User: How can a nanobody grip a surface where charged and hydrophobic side chains lie mixed across helices and strands? The target is the quinol monooxygenase YgiN from Bacillales.

Target sequence: MLTIIAKMIAKEGKEEETFQVLKKLIKPTQEEDGNILYNLHRQPDNPKAFFFYEVWASEEAFQAHTQSEHILRYREKMSDLLDEREVYPLSKID

Starting nanobody: DVQLVESGGGLVQPGGSLRLSCAASESSFNLNFMAWYRQGPGEQRELVAVIYLKNNTQYADSVKGRFTISRDNAKNMVYLLMSNLRPEDTAVYYCNRLGSIPWGQGTQVTVSS

A model of the two together, with the target as the first chain:
Amino acid sequence: MLTIIAKMIAKEGKEEETFQVLKKLIKPTQEEDGNILYNLHRQPDNPKAFFFYEVWASEEAFQAHTQSEHILRYREKMSDLLDEREVYPLSKID
Amino acid sequence: DVQLVESGGGLVQPGGSLRLSCAASESSFNLNFMAWYRQGPGEQRELVAVIYLKNNTQYADSVKGRFTISRDNAKNMVYLLMSNLRPEDTAVYYCNRLGSIPWGQGTQVTVSS
Repeated sequence: MLTIIAKMIAKEGKEEETFQVLKKLIKPTQEEDGNILYNLHRQPDNPKAFFFYEVWASEEAFQAHTQSEHILRYREKMSDLLDEREVYPLSKID
Repeated sequence: DVQLVESGGGLVQPGGSLRLSCAASESSFNLNFMAWYRQGPGEQRELVAVIYLKNNTQYADSVKGRFTISRDNAKNMVYLLMSNLRPEDTAVYYCNRLGSIPWGQGTQVTVSS
């Protein structure tokens, strides 16, 4: 299993648009083969900061996800909306 | 600040080869899933190749069979071996963690007879 934390920092003034774009990713991603968990979180003290907490059955399932239509459409908007984005692949220790 | 630095670009004739390199400015910087992108004149930046932690790879159709992405985790390096280069491969090439922002300065590859 593969755990992913994805951090997104919206540009000033783009917080609401970023939220709406990221929210649209949730249902299509949860319907993908090999998606176990896909939750969007917002940092309480920073309205610009968004986090996806993701669990995938395999690295191959995540690979397929990165090529999905809904992710490719989001990628096109990413530079207009975000100051920062980072992906942290993790292994569960316990 | 830790930066990803691209190198190895240059001028090459059609059919030629180049190896691009990507290094973190600090050896403690975790590379994660790594990718090469390119942006040609007047074009949008496109994803060229990806290498995942288990060394699985993906390629754009336009480069499949000609380009090879690889990594050396001991040296904290990622490479793009480009073979059988064509004029349409002319672009600034960027490396980054897959899906990360912001971008480095890139390295220019020019394929011209």

Expert: It has to cover greasy patches while leaving polar groups with partners. Initially, CDR2 lies against the target's helix around E59 to Q67, CDR3 follows its strand around R85, and CDR1 sits near its P89. Numbering is sequential along each chain, not by an antibody scheme.

All structures and binding effects here are model predictions, and experiments might disagree. Each mutant is built on and compared with the reference, the best design so far.

User: In CDR3, S100 hydrogen-bonds to the target's E86. I101 packs against its M78, L82, E84 and R85, pairing backbones with R85. What does S100H/I101L do?

Expert: This mutant is predicted to bind more weakly. It has no reliable pose, so its contacts cannot be read, and neither swap can be singled out.

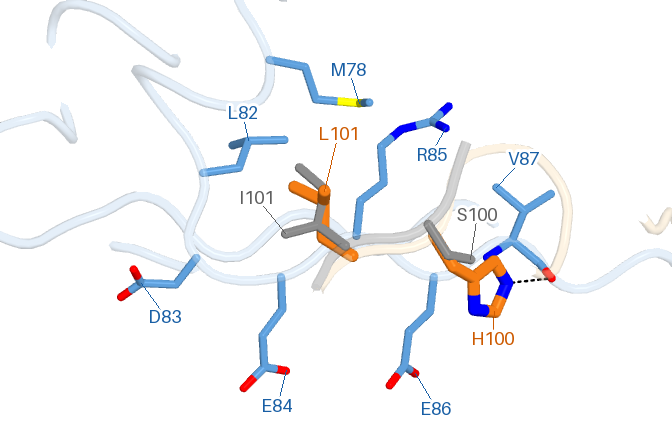
S100H/I101L near the target's M78 and L82 through V87, with old side chains gray, new ones orange and target residues blue. Only one of the repeated predictions is pictured each time, with dashes for its possible hydrogen bonds; only those that persist from model to model count as bonds in the text.

User: T57 in CDR2 only grazes the target's Q63. What about T57V?

Expert: The modelled interface is essentially unchanged, and threonine stays. Valine grazes Q63 too, suggesting that the hydroxyl contributes little.

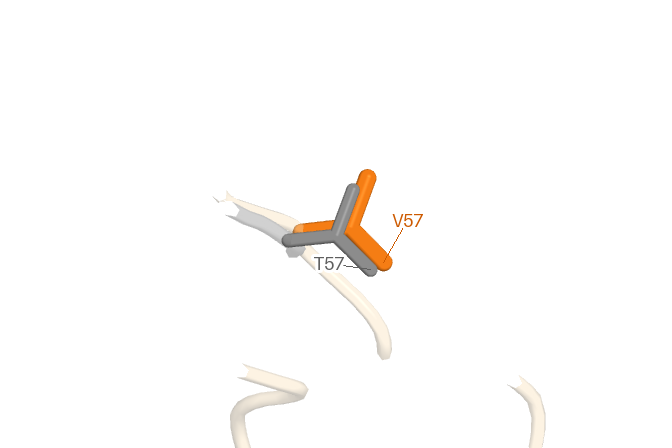
T57V, with no target residue near enough to draw.

User: G99 in CDR3 makes a backbone hydrogen bond to the target's R85. How does G99D fare?

Expert: The modelled interface improves, making this the reference. Aspartate keeps the backbone bond, packs against the target's R75 and M78, and forms a salt bridge with R75. Pairing that positive charge probably explains the gain.

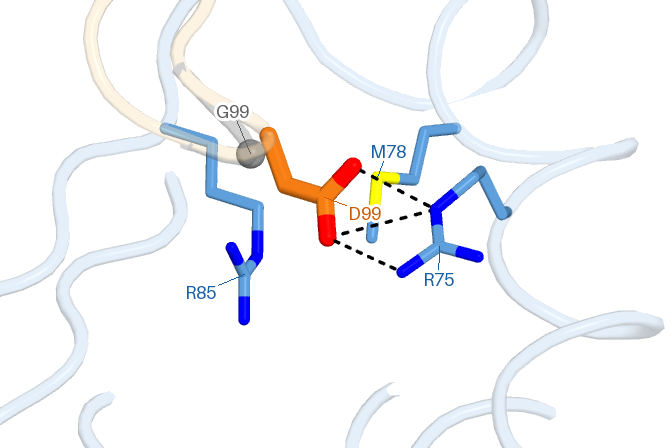
G99D with the target's R75, M78 and R85.

User: Y52 in CDR2 rests on the target's E59 and Q63 and hydrogen-bonds to T66. And Y52T?

Expert: Predicted binding is far weaker, and no dependable pose emerges. Threonine also has a hydroxyl, but presumably lacks the reach and broad face that let tyrosine span this helix.

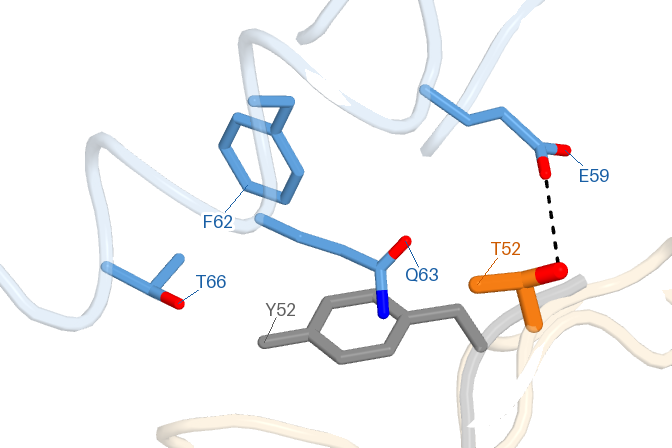
Y52T with the target's E59, F62, Q63 and T66.

User: L53 in CDR2 touches the target's P89 and bonds to E59 through its backbone, while S100 bonds to E86. What follows from L53V/S100F?

Expert: The modelled interface deteriorates. Valine retains leucine's contacts, and phenylalanine lies against E86 without a hydrogen bond. The binder's N32 also loses the target's V87 and P89. Those losses may outweigh new CDR2 contacts, though either swap could be responsible.

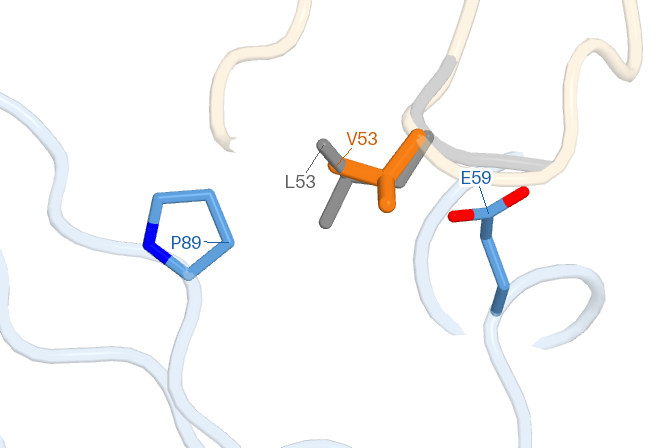
L53V with the target's E59 and P89.

User: T57 skims the target's Q63, and I101 covers M78 and L82 through R85. What happens with T57P/I101P?

Expert: The pair is predicted to bind much more weakly. P57 has no lasting contact, and P101 loses M78, although a backbone bond to R85 remains. Proline restricts the backbone and lacks an amide hydrogen, which could disturb either loop.

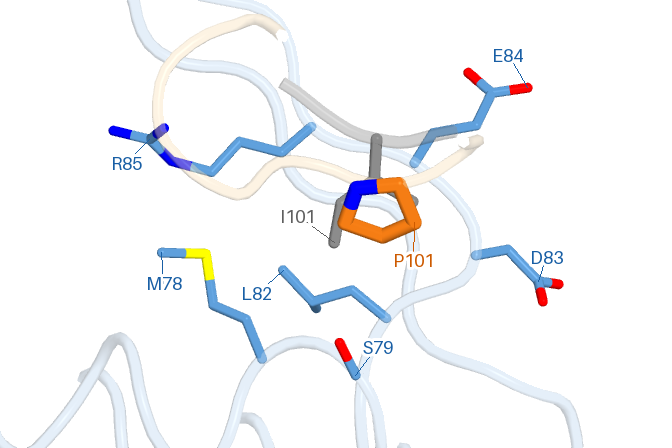
I101P with the target's M78, S79 and L82 through R85.

User: N32 in CDR1 bonds to the backbone of the target's V87 and touches P89, and S100 bonds to E86. How about N32F/S100H?

Expert: Tighter binding is predicted, so both swaps join G99D in the reference. F32 packs against the target's Y88. H100 lies on E86 and V87 and now supplies the bond to V87's backbone, while the binder's R97 loses its salt bridge to E86.

The swaps may complement each other, one adding aromatic packing and the other replacing a hydrogen bond. Neither earns the credit alone, especially as S100H also appears in the weaker mutant with I101L.

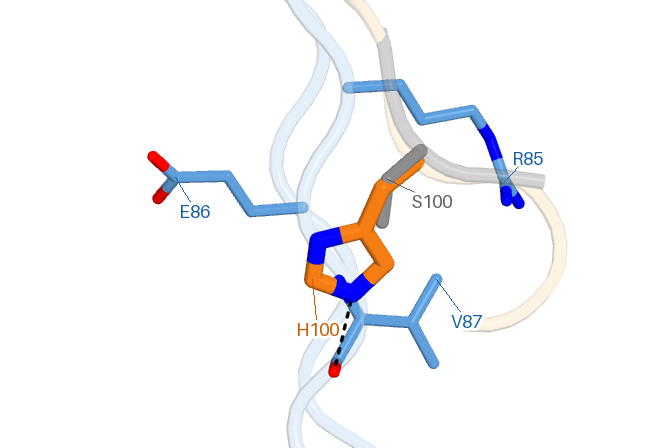
S100H with the target's R85, E86 and V87.

User: Y52 spans the target's E59, Q63 and T66, while L53 meets E59 and P89. What is the result of Y52T/L53F?

Expert: The modelled interface deteriorates sharply. T52 bonds to E59 but loses T66. F53 reaches the target's L2, yet the backbone bonds from binder positions 53 and 54 to E59 disappear. Since Y52T is damaging alone, it could account for much of this.

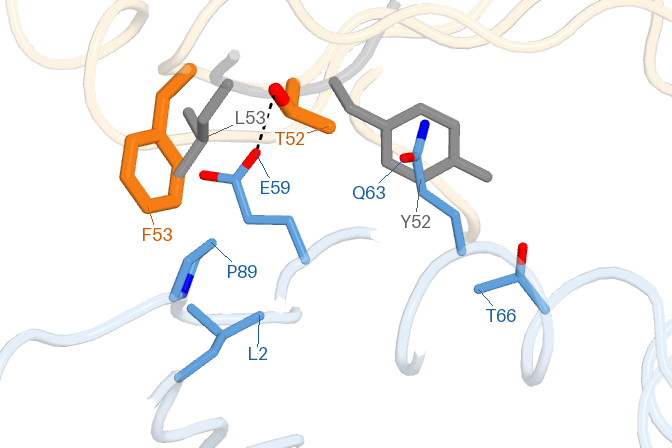
Y52T/L53F with the target's L2, E59, Q63, T66 and P89.

User: Given leucine's contacts with the target's E59 and P89, what does L53Y do alone?

Expert: It is predicted to bind more weakly. Tyrosine keeps the E59 bond but loses P89. In CDR1, F32 leaves the target's Y88, and F33 trades I4 and E59 for L2. The larger ring seems to unsettle neighboring packing.

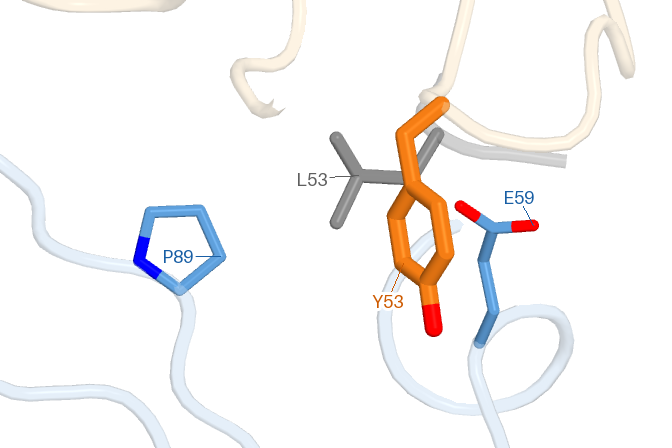
L53Y with the target's E59 and P89.

User: L98 in CDR3 just brushes the target's T66 and V87. What about L98I?

Expert: The modelled interface deteriorates greatly. Isoleucine packs on T66, but the binder's H100 leaves V87 and bonds to the target's R85 backbone instead. Branching closer to the backbone may reshape the loop, so even a lightly touching residue can matter.

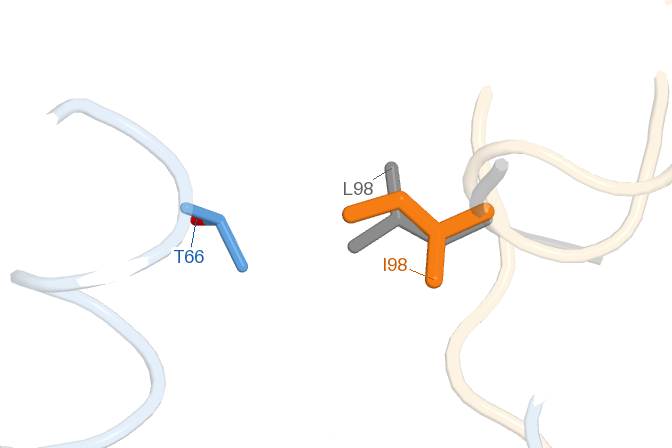
L98I with the target's T66.

User: I101 sits against the target's M78, L82, E84 and R85. How does I101V compare?

Expert: Expected binding becomes far weaker. Valine preserves the E84 and R85 contacts, including backbone pairing, but loses M78 and L82. One carbon shorter, it apparently cannot reach that hydrophobic patch.

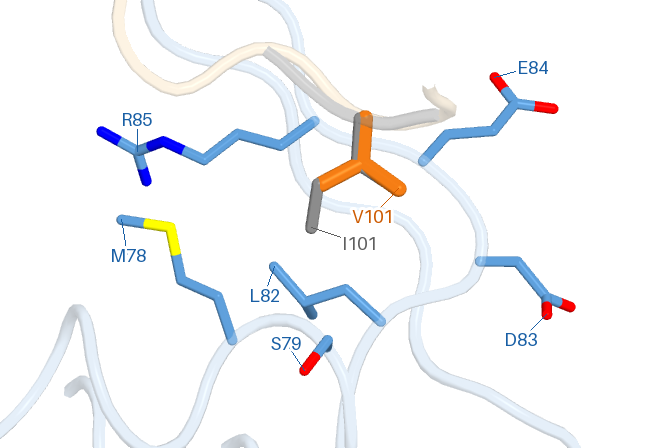
I101V with the target's M78, S79 and L82 through R85.

User: D99 pairs with the target's R75, touches M78 and bonds to R85 through its backbone. And D99W?

Expert: A large deterioration of the modelled interface follows. Tryptophan keeps the backbone bond and spreads over the target's T66, R75, R85 and V87. However, the salt bridge and M78 contact go, as does the bond from the binder's Y52 to T66. Charge pairing appears more valuable here than bulk.

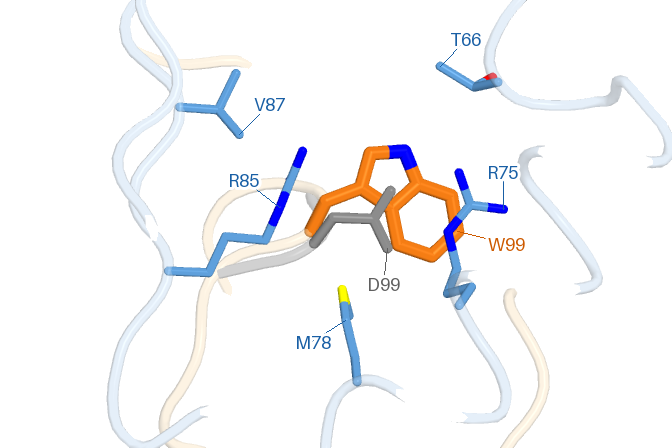
D99W with the target's T66, R75, M78, R85 and V87.

User: With T57 grazing the target's Q63 and I101 on M78, L82, E84 and R85, what comes of T57Y/I101F?

Expert: This mutant is predicted to bind far more weakly. Y57 gains a backbone bond to Q63, while F101 exchanges L82 for the target's S79. A flat ring may fit the patch poorly, but a cost from T57Y cannot be excluded.

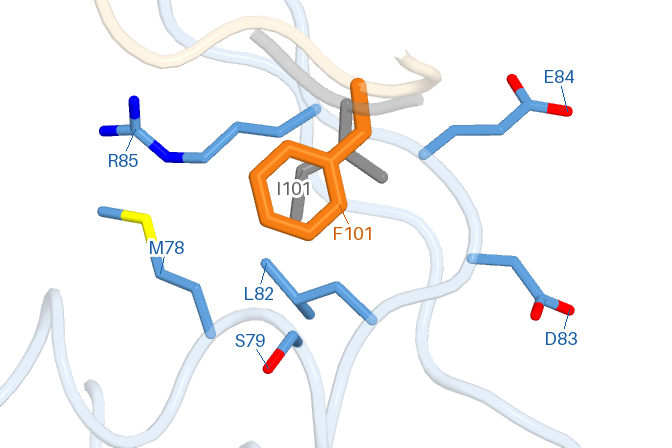
I101F with the target's M78, S79 and L82 through R85.

User: In CDR2, Y52 contacts the target's E59, Q63 and T66, and N56 hydrogen-bonds to E60. What does Y52D/N56S give?

Expert: The modelled interface deteriorates severely. D52 bonds to Q63 but puts a negative charge near E59, and S56 loses E60, merely skimming Q63. The loop's backbone bonds to E59 vanish too. Repulsion plausibly compounds the loss of the ring, although the swaps are not separated.

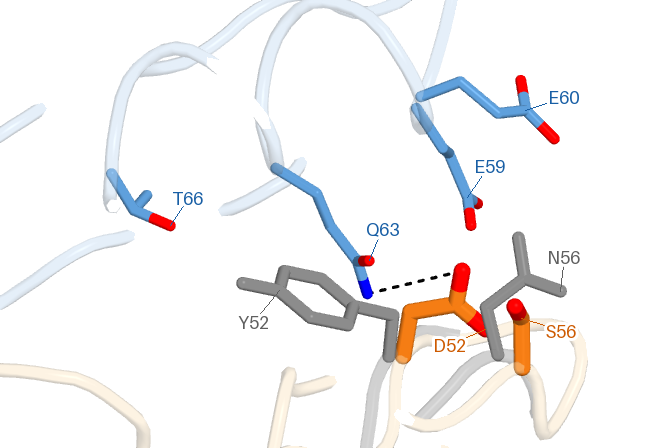
Y52D/N56S with the target's E59, E60, Q63 and T66.

User: F32 packs against the target's Y88. What about F32Y?

Expert: Predicted binding is about level, so phenylalanine remains. Tyrosine only brushes the target's V87, Y88 and P89, and the contacts do not explain why this looser fit costs so little.

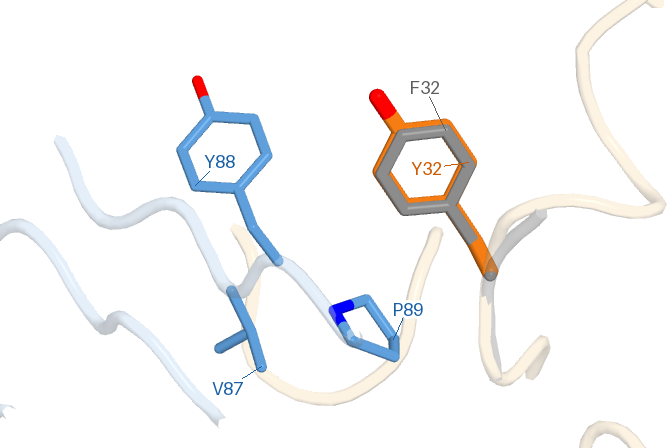
F32Y with the target's V87, Y88 and P89.

User: Starting again from isoleucine on the target's M78, L82, E84 and R85, how does I101E fare?

Expert: It is predicted to bind much more weakly. Glutamate keeps the backbone pairing and hydrogen-bonds to the target's S79, but loses L82. The new bond probably cannot repay the cost of placing a charge against a greasy patch.

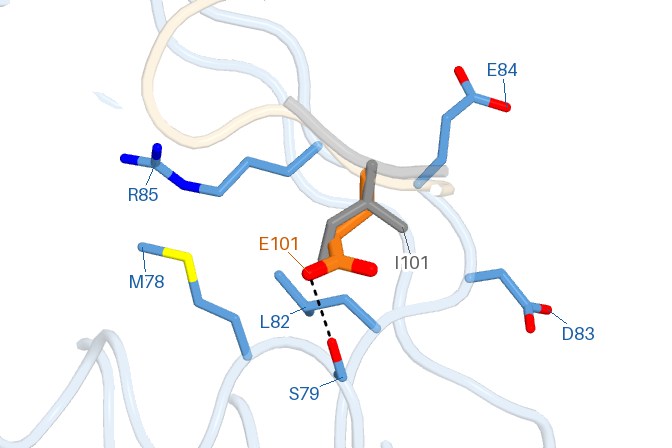
I101E with the target's M78, S79 and L82 through R85.

User: S28 in CDR1 has no persistent target contact, and Q58 in CDR2 packs on and bonds to the target's Q67. What does S28I/Q58N do?

Expert: The modelled interface improves, and both swaps enter the reference. I28 still makes no steady contact. N58 bonds to the target's Q63 while touching Q67, and the binder's N56 switches from E60 to Q63. Its L47 and L98 now pack on the target's R75 and T66, respectively. The shorter amide may seat CDR2 better, but an indirect effect of S28I remains possible.

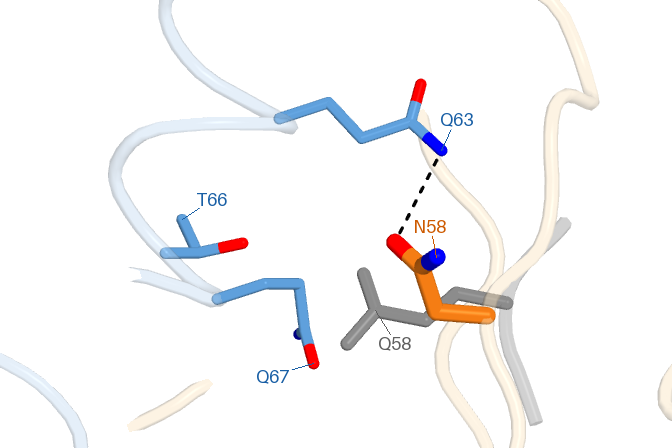
Q58N with the target's Q63, T66 and Q67.

User: Which design is best overall?

Expert: That mutant, carrying S28I/N32F/Q58N/G99D/S100H. It is predicted to bind far more tightly than the starting nanobody, with a confidently modelled interface.

Final nanobody: DVQLVESGGGLVQPGGSLRLSCAASESIFNLFFMAWYRQGPGEQRELVAVIYLKNNTNYADSVKGRFTISRDNAKNMVYLLMSNLRPEDTAVYYCNRLDHIPWGQGTQVTVSS

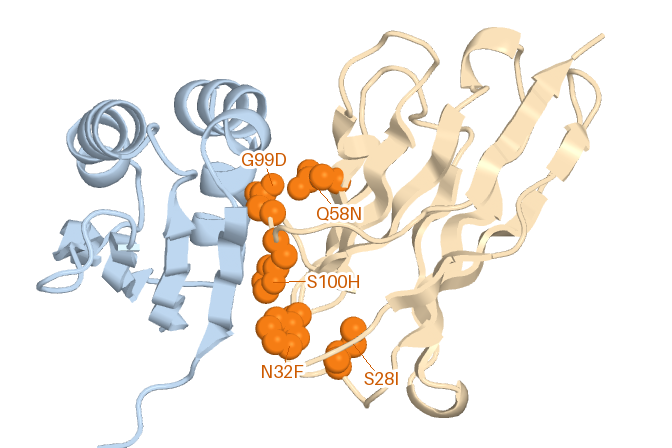
The whole final complex, with the target pale blue, the binder pale orange and side chains that differ from the start as orange spheres.

User: What does this target want from a binder?

Expert: In CDR3, the predictions favor backbone pairing with the target's R85, supported by well-fitted side chains: isoleucine at 101 for its M78 and L82, aspartate at 99 for its R75, and leucine at 98. Histidine at 100 beside the target's V87 is favored together with phenylalanine at 32 against Y88, where tyrosine does about as well.

In CDR2, they favor tyrosine at 52 across the target's E59, Q63 and T66, leucine at 53 against P89 and, more tentatively, asparagine at 58 facing Q63. Position 57 tolerates valine.

They argue against small residues at 52, tyrosine at 53, isoleucine at 98, tryptophan at 99, and shortening or charging 101. Added contacts are no guarantee: several mutants gain them while losing existing ones, and are predicted to bind more weakly.